User: The target is a coiled coil domain-containing protein from Candidatus Accumulibacter.

Target sequence: MSLKETKDAYIGKLKLQLDEWSADLDAIEAKARQADVEFKEKYQAKAEELRYQKTLAQGRINALQEAADDAWEELRNGSESIWGTVRQTFADAKAKFANK

Starting minibinder: MKEEIDELRDLKEELKKQKDLKDVIEVLRRFLSKASGSDNPNYSSFNEFIKGRVDRALKDDDFEGKASFKTFVIRLANTINVAIEILEKEEED

In silico complex, binder last:
């Protein structure tokens, strides 16, 4: 029956994904706190990159919440590359974090 | 509008001139004081990121030596480039 996902359901999915990324970022920040000086900068640089990516994702959620109903689908479609980039960046960091 | 992109390009060039953390933070604070009123969520997200970075730098994060400072500036410039690319793509549409 449903022809398309509702705006609220889509935003809910994005918020859940953002929660998962927030936890990944917290773990990397915890590693940064425990690391010695040489490795601390490496973890801090990665945390900064991820924090910006998270901020981009949150900004897209905020924009979608504010969009009019007939404008939100275009904004969603224009956001797909940003979500893909954020997802890949977190996946890469998570893989590197788990290996050391 | 191209005004946001020009502001980011100016910020990137100004950051390259700075010699230590205090100067970089002052440049960022001046940028934040002038960057207001934009409805573009990607520009607002960058501004929020910068605000968070300034707040963290003022609290307890130390920069130890020029290598750490140089790395910080390079990372910030790269983030500015990403923000510019996003805004330029929006203008093409």
């Amino acid at each position: 029956m449903s022809l398309k996902e509702t705006k609220d359901a889509y935003i809910g999915k994005l918020k859940l994904q953002l929660d998962e990324w927030s936890a990944d970022l917290d773990a990397i920040e915890a590693k940064a706190r425990q690391a010695d000086v040489e490795f601390k900068e490496k973890y801090q640089a990665k945390a900064e990159e991820l924090r910006y990516q998270k901020t981009l994702a949150q900004g897209r959620i905020n924009a979608l919440q504010e969009a009019a109903d007939d404008a939100w689908e275009e904004l969603r479609n224009g956001s797909e590359s940003i979500w893909g980039t954020v997802r890949q960046t977190f996946a890469d960091a998570k893989a590197k974090f788990a290996n050391k | 509008m191209k005004e946001e992109i020009d502001e980011l390009r100016d910020l990137k060039e100004e950051l390259k001139k700075q010699k230590d953390l205090k100067d970089v933070i002052e440049v960022l604070r001046r940028f934040l004081s002038k960057a207001s009123g934009s409805d573009n969520p990607n520009y607002s997200s960058f501004n929020e990121f910068i605000k968070g970075r300034v707040d963290r730098a003022l609290k307890d994060d130390d920069f130890e030596g020029k290598a750490s400072f140089k790395t910080f500036v390079i990372r910030l410039a790269n983030t500015i480039n990403v923000a510019i690319e996003i805004l330029e793509k929006e203008e093409e549409d």

Advisor: Every structure and outcome here is computed by a model, with no binding measurements behind it.

User: The first mutation is p.Val82Lys, in the binder's helix 4, where valine rests against target Tyr52. Should this mutant be expected to bind worse than the starting design?

Advisor: No, it should bind better, and it becomes the current lead. Lys82 forms a salt bridge with target Glu49, and binder Ser45 gains a backbone hydrogen bond to target Thr55. The long, positive side chain probably helps by reaching a charge that valine cannot use.

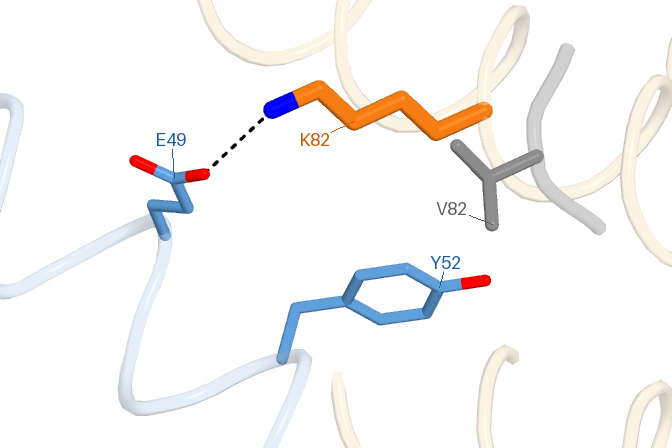
Binder p.Val82Lys with target Glu49 and Tyr52, showing the old side chain in gray, the new one in orange and target residues in blue. The close-ups each come from a single predicted structure, whose polar contacts are dashed; the text goes by what most predictions agree on, which may be fewer bonds.

User: Binder Pro41, in helix 3, touches target Ala63, while Ile86, in helix 4, touches Tyr52 and Leu56. Do p.Pro41Glu and p.Ile86Leu push predicted affinity up or down?

Advisor: Neither direction, it seems, so the lead stays. Glu41 sits against target Gly59, Leu86 keeps only Leu56, and binder Phe46 loses its contact with Tyr52. The pair appears tolerated here, though opposing effects could be cancelling.

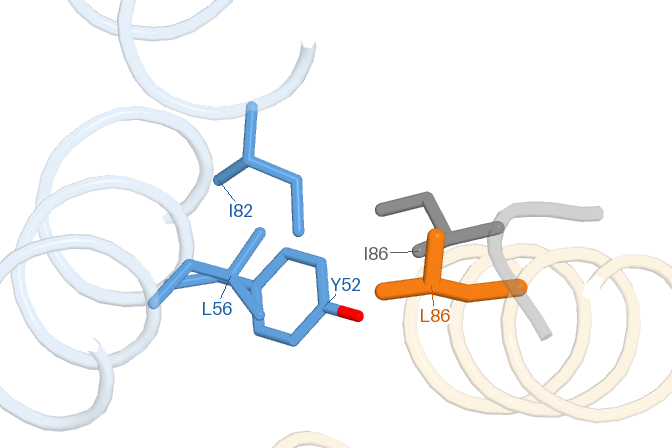
Binder p.Ile86Leu with target Tyr52, Leu56 and Ile82.

User: Binder Phe49, in helix 3, lies against target Glu48, Arg51 and Tyr52, and Ala83, in helix 4, grazes Tyr52. With p.Phe49Leu and p.Ala83Leu, does the modelled binder hold on more tightly?

Advisor: Seemingly not; its predicted grip loosens greatly. The model finds no reliable placement, so there are no new contacts to read. Losing the flat ring could be responsible, as could crowding near Tyr52 from the larger residue at 83.

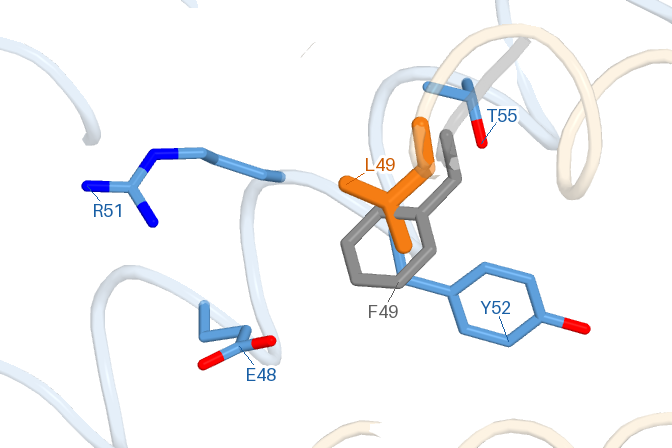
Binder p.Phe49Leu, overlaid on the lead's pose, with target Glu48, Arg51, Tyr52 and Thr55.

User: Binder Asn42, in helix 3, hydrogen-bonds to target Arg60 and touches target Ile82. Does p.Asn42Trp, together with p.Phe49Asn at the ring beside Tyr52, strengthen, weaken or preserve binding?

Advisor: It weakens binding severely, by this estimate, and no dependable complex emerges. Tryptophan may be too bulky to replace the polar partner of Arg60, and asparagine may cover too little of Tyr52. Their effects cannot be separated.

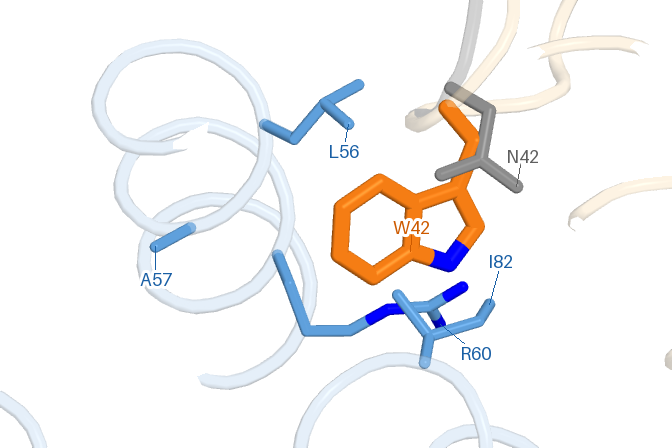
Binder p.Asn42Trp with target Leu56, Ala57, Arg60 and Ile82.

User: Binder Ser45, in helix 3, hydrogen-bonds to target Thr55 and nestles against it and Leu56. Thr79, in helix 4, touches target Tyr52. Is binding predicted to be better with p.Ser45Asn and p.Thr79Phe?

Advisor: No, far worse, and the binder's position becomes uncertain. Both mutations enlarge residues already in contact with the target, so either might prevent the helices from meeting closely.

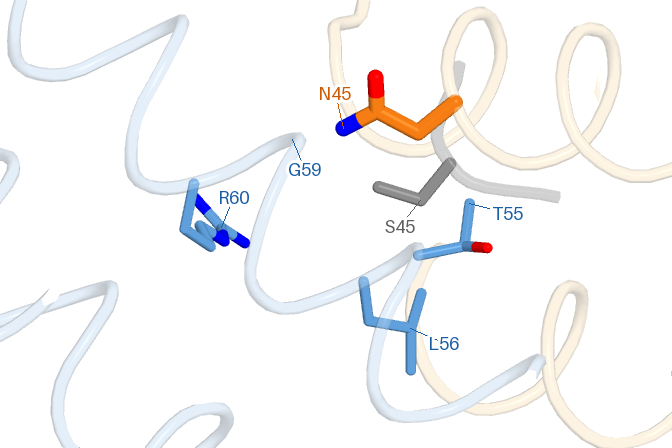
Binder p.Ser45Asn with target Thr55, Leu56, Gly59 and Arg60.

User: Binder Phe46, in helix 3, leans on target Tyr52. Arg75, in helix 4, makes a salt bridge and a hydrogen bond with target Glu41, and lies along Gln44, Ala45 and Glu48. Are p.Phe46His and p.Arg75Leu harmful or helpful to the modelled complex?

Advisor: Very harmful, leaving no trustworthy pose. Leucine cannot pair with a carboxylate, and histidine is smaller and more polar than phenylalanine, so both are plausible causes.

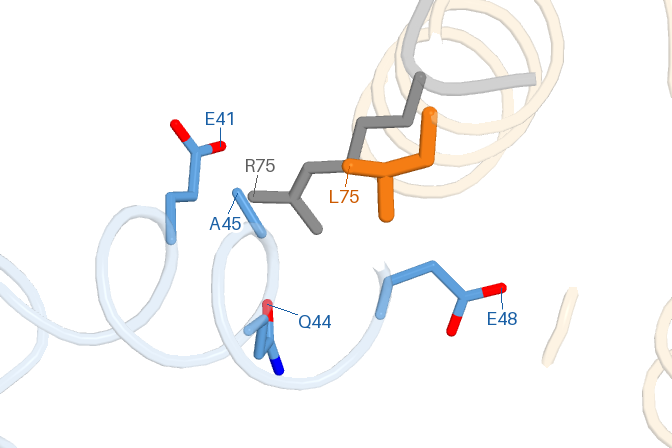
Binder p.Arg75Leu with target Glu41, Gln44, Ala45 and Glu48.

User: Now p.Arg75Leu comes with p.Ile86Thr, replacing the binder isoleucine that touches target Tyr52 and Leu56. Should this bind worse than the current lead?

Advisor: Yes, it is predicted to be worse. Leu75 makes no consistent contact, and Thr86 only brushes target Ile82. Binder Lys82 settles against Tyr52, but Pro41 leaves Ala63 and Ser45 loses its backbone hydrogen bond. Giving up both a charge pair and hydrophobic contact probably explains the decline, in unknown proportions.

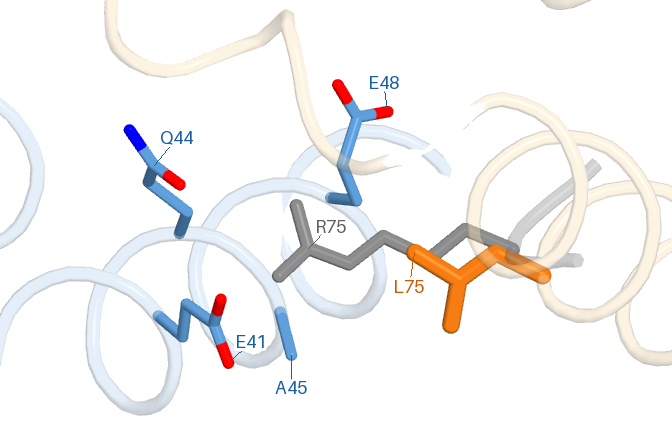
Binder p.Arg75Leu with target Glu41, Gln44, Ala45 and Glu48.

User: Binder Lys89, in helix 4, has no stable contact with the target. Does p.Lys89Gln move computed affinity up or down?

Advisor: Neither, apparently, and it is not kept. Gln89 also stays clear of the target, while binder Lys82 again comes against Tyr52. The charge at 89 seems to matter little for recognition.

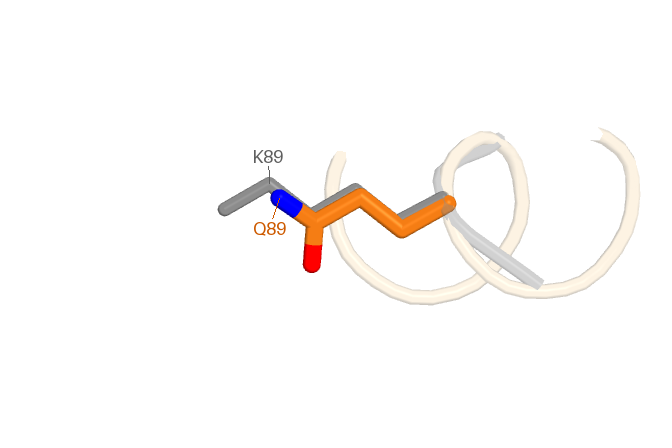
Binder p.Lys89Gln, with no target residue near enough to draw.

User: Binder Arg56, in helix 3, sits near target Arg51, which is also positive. Does the p.Arg56Ser mutant hold on more tightly in the prediction?

Advisor: Seemingly not; its grip loosens. Ser56 makes no lasting contact with the target. Removing a like charge might be expected to help, so the arginine probably contributes something that outweighs the repulsion.

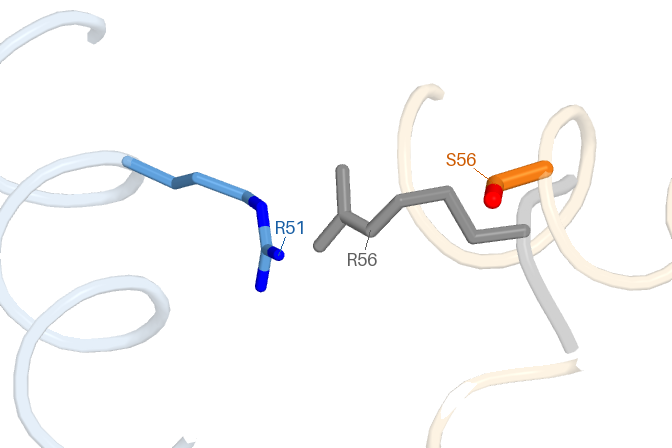
Binder p.Arg56Ser with target Arg51.

User: And p.Arg56Lys, which keeps the binder's positive charge at that spot near target Arg51: does it strengthen, weaken or preserve binding?

Advisor: Weakens, by this estimate. Lys56 finds no steady partner, and binder Ser45 loses its backbone hydrogen bond, although Lys82 touches Tyr52. With serine and lysine both worse, charge alone seems insufficient. Arginine's flat guanidinium group can stack on another arginine, which may matter, but these contacts do not settle it.

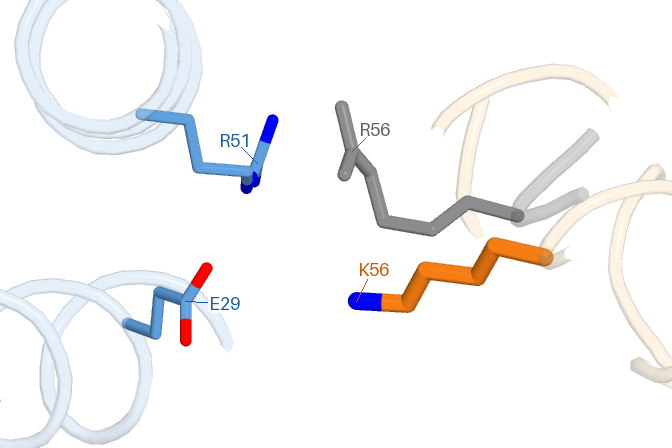
Binder p.Arg56Lys with target Glu29 and Arg51.

User: Does the binder do better in the model with p.Ser45Met alone, replacing the serine against target Thr55 and Leu56?

Advisor: No, far worse, with no convincing docking arrangement. This time the loss belongs to position 45. Methionine probably does not fit where the helices approach so closely, and it also lacks serine's hydroxyl.

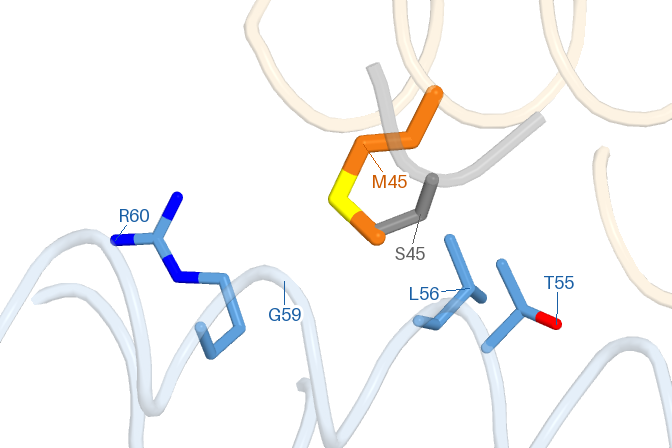
Binder p.Ser45Met with target Thr55, Leu56, Gly59 and Arg60.

User: Next are p.Asn42Glu, at the binder residue meeting target Arg60 and Ile82, and p.Phe49His, at the ring against target Glu48, Arg51 and Tyr52. Harmful or helpful?

Advisor: Very helpful in the prediction, and this mutant becomes the current lead, retaining Lys82. Glu42 forms a salt bridge with Arg60 and touches Leu56 and Ile82. His49 stays against Arg51 and Tyr52, binder Lys82 also meets Tyr52, and Ser45 gives up its backbone hydrogen bond.

Glutamate plausibly turns a neutral hydrogen bond into a charge pair. Histidine keeps a flat ring, unlike the leucine and asparagine tried earlier, and its polarity may suit the charged surroundings. Neither mutation appears alone, so the gain belongs to the pair.

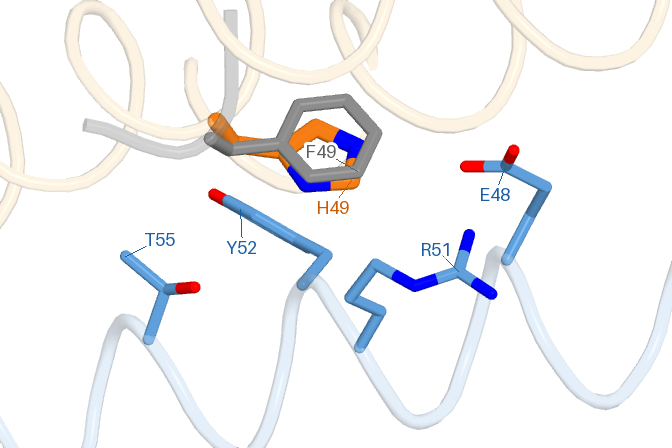
Binder p.Phe49His with target Glu48, Arg51, Tyr52 and Thr55.

User: In this lead, binder Ser45 still hydrogen-bonds to the backbone of target Thr55 and touches Thr55 and Leu56. Should p.Ser45Ala bind worse?

Advisor: No, predicted binding is about the same, and the lead is unchanged. Ala45 touches both residues without the hydrogen bond. Set beside the methionine and asparagine mutants, this suggests that small size matters more than the hydroxyl.

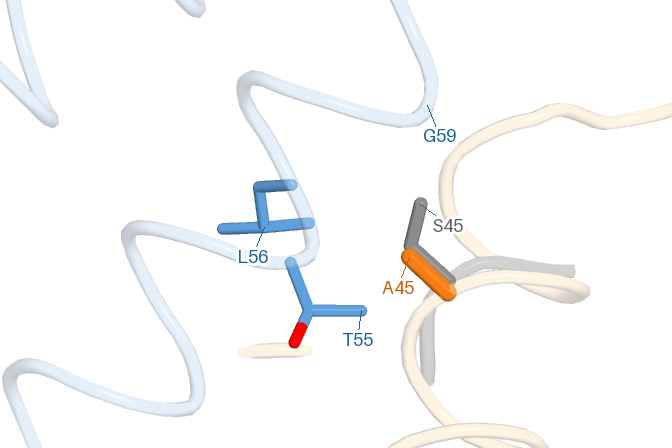
Binder p.Ser45Ala with target Thr55, Leu56 and Gly59.

User: Binder Glu4, in helix 1, has no regular target contact, and Pro41 rests on target Ala63. Do p.Glu4Leu and p.Pro41Glu push modelled affinity up or down?

Advisor: Sharply down, and the model cannot place the binder with confidence. The contacts do not explain this, since Glu41 was tolerated earlier alongside Leu86. It may be less welcome next to the binder's new Glu42, or Leu4 may disturb the binder itself.

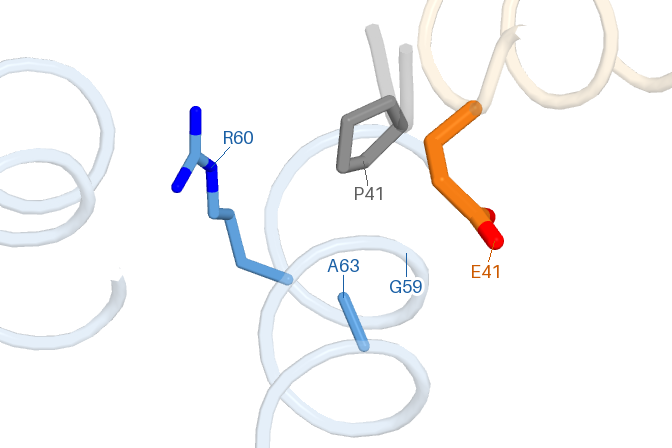
Binder p.Pro41Glu, overlaid on the lead's pose, with target Gly59, Arg60 and Ala63.

User: Binder Phe46 still leans on target Tyr52. Does the p.Phe46Ser mutant grip more tightly?

Advisor: Seemingly not; the predicted grip is far looser, and no clear pose remains. Serine removes a large hydrophobic ring that probably both cradles Tyr52 and supports the binder's own helices. That would also fit the poor result for the mutant containing His46.

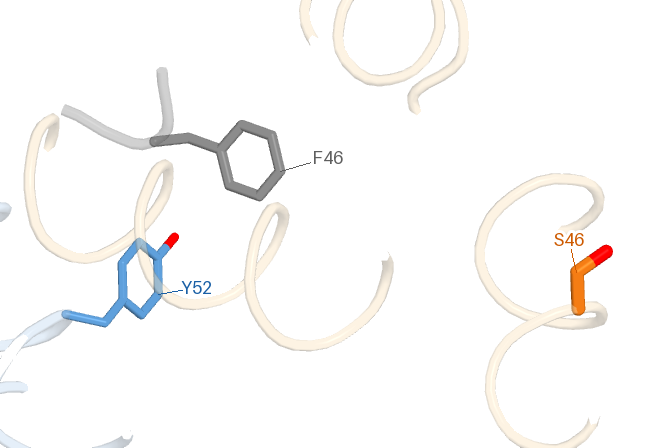
Binder p.Phe46Ser, overlaid on the lead's pose, with target Tyr52.

User: Binder Thr79 touches target Tyr52, and Ile86 now only skims target Tyr52, Leu56 and Ile82. Do p.Thr79Ala and p.Ile86Leu strengthen, weaken or preserve binding?

Advisor: They weaken it greatly, by this estimate. Ala79 still touches Tyr52 and Leu86 lies against Leu56 and Ile82, but binder His49 loses target Arg51. These modest shifts hardly explain so large a drop. Leu86 appeared in a neutral mutant, which casts suspicion on Ala79, but that was on a different lead.

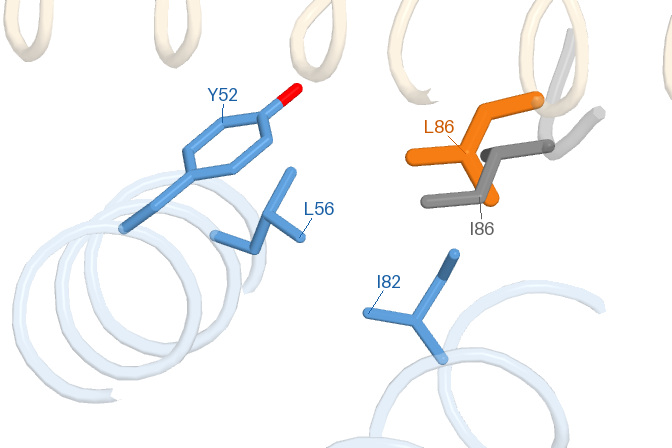
Binder p.Ile86Leu with target Tyr52, Leu56 and Ile82.

User: Which design comes out best overall?

Advisor: The one carrying p.Asn42Glu, p.Phe49His and p.Val82Lys. It is predicted to bind far better than the starting design, with a confidently modelled interface.

Final sequence: MKEEIDELRDLKEELKKQKDLKDVIEVLRRFLSKASGSDNPEYSSFNEHIKGRVDRALKDDDFEGKASFKTFVIRLANTINKAIEILEKEEED

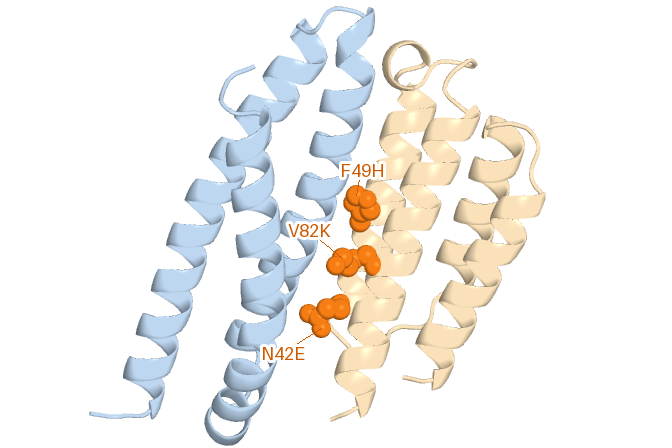
The final complex, with the target in pale blue, the binder in pale orange and side chains that differ from the start as orange spheres.

User: What does this target want from a binder?

Advisor: The predictions favor helices 3 and 4 enclosing target Tyr52 with binder Phe46, His49, Thr79 and Lys82. That means a large hydrophobic ring at 46, probably a flat ring at 49, and threonine kept at 79. Lysine is preferred to valine at 82, although its early salt bridge with target Glu49 gives way to contact with Tyr52 in the final model. Position 45 should stay small, as serine or alanine, against target Thr55 and Leu56.

Around that center, they favor complementary charges. Binder Glu42 and Glu90 pair with target Arg60, Arg75 with target Glu41, and Arg53 and Arg56 with target Glu48. That last pairing may help explain why arginine is preferred at 56 despite the nearby target Arg51.

They disfavor bulk at 45, serine at 46, and serine or lysine at 56. Evidence from paired mutations also argues, less firmly, against tryptophan at 42, leucine or asparagine at 49, leucine at 75, and enlarging or shrinking Thr79.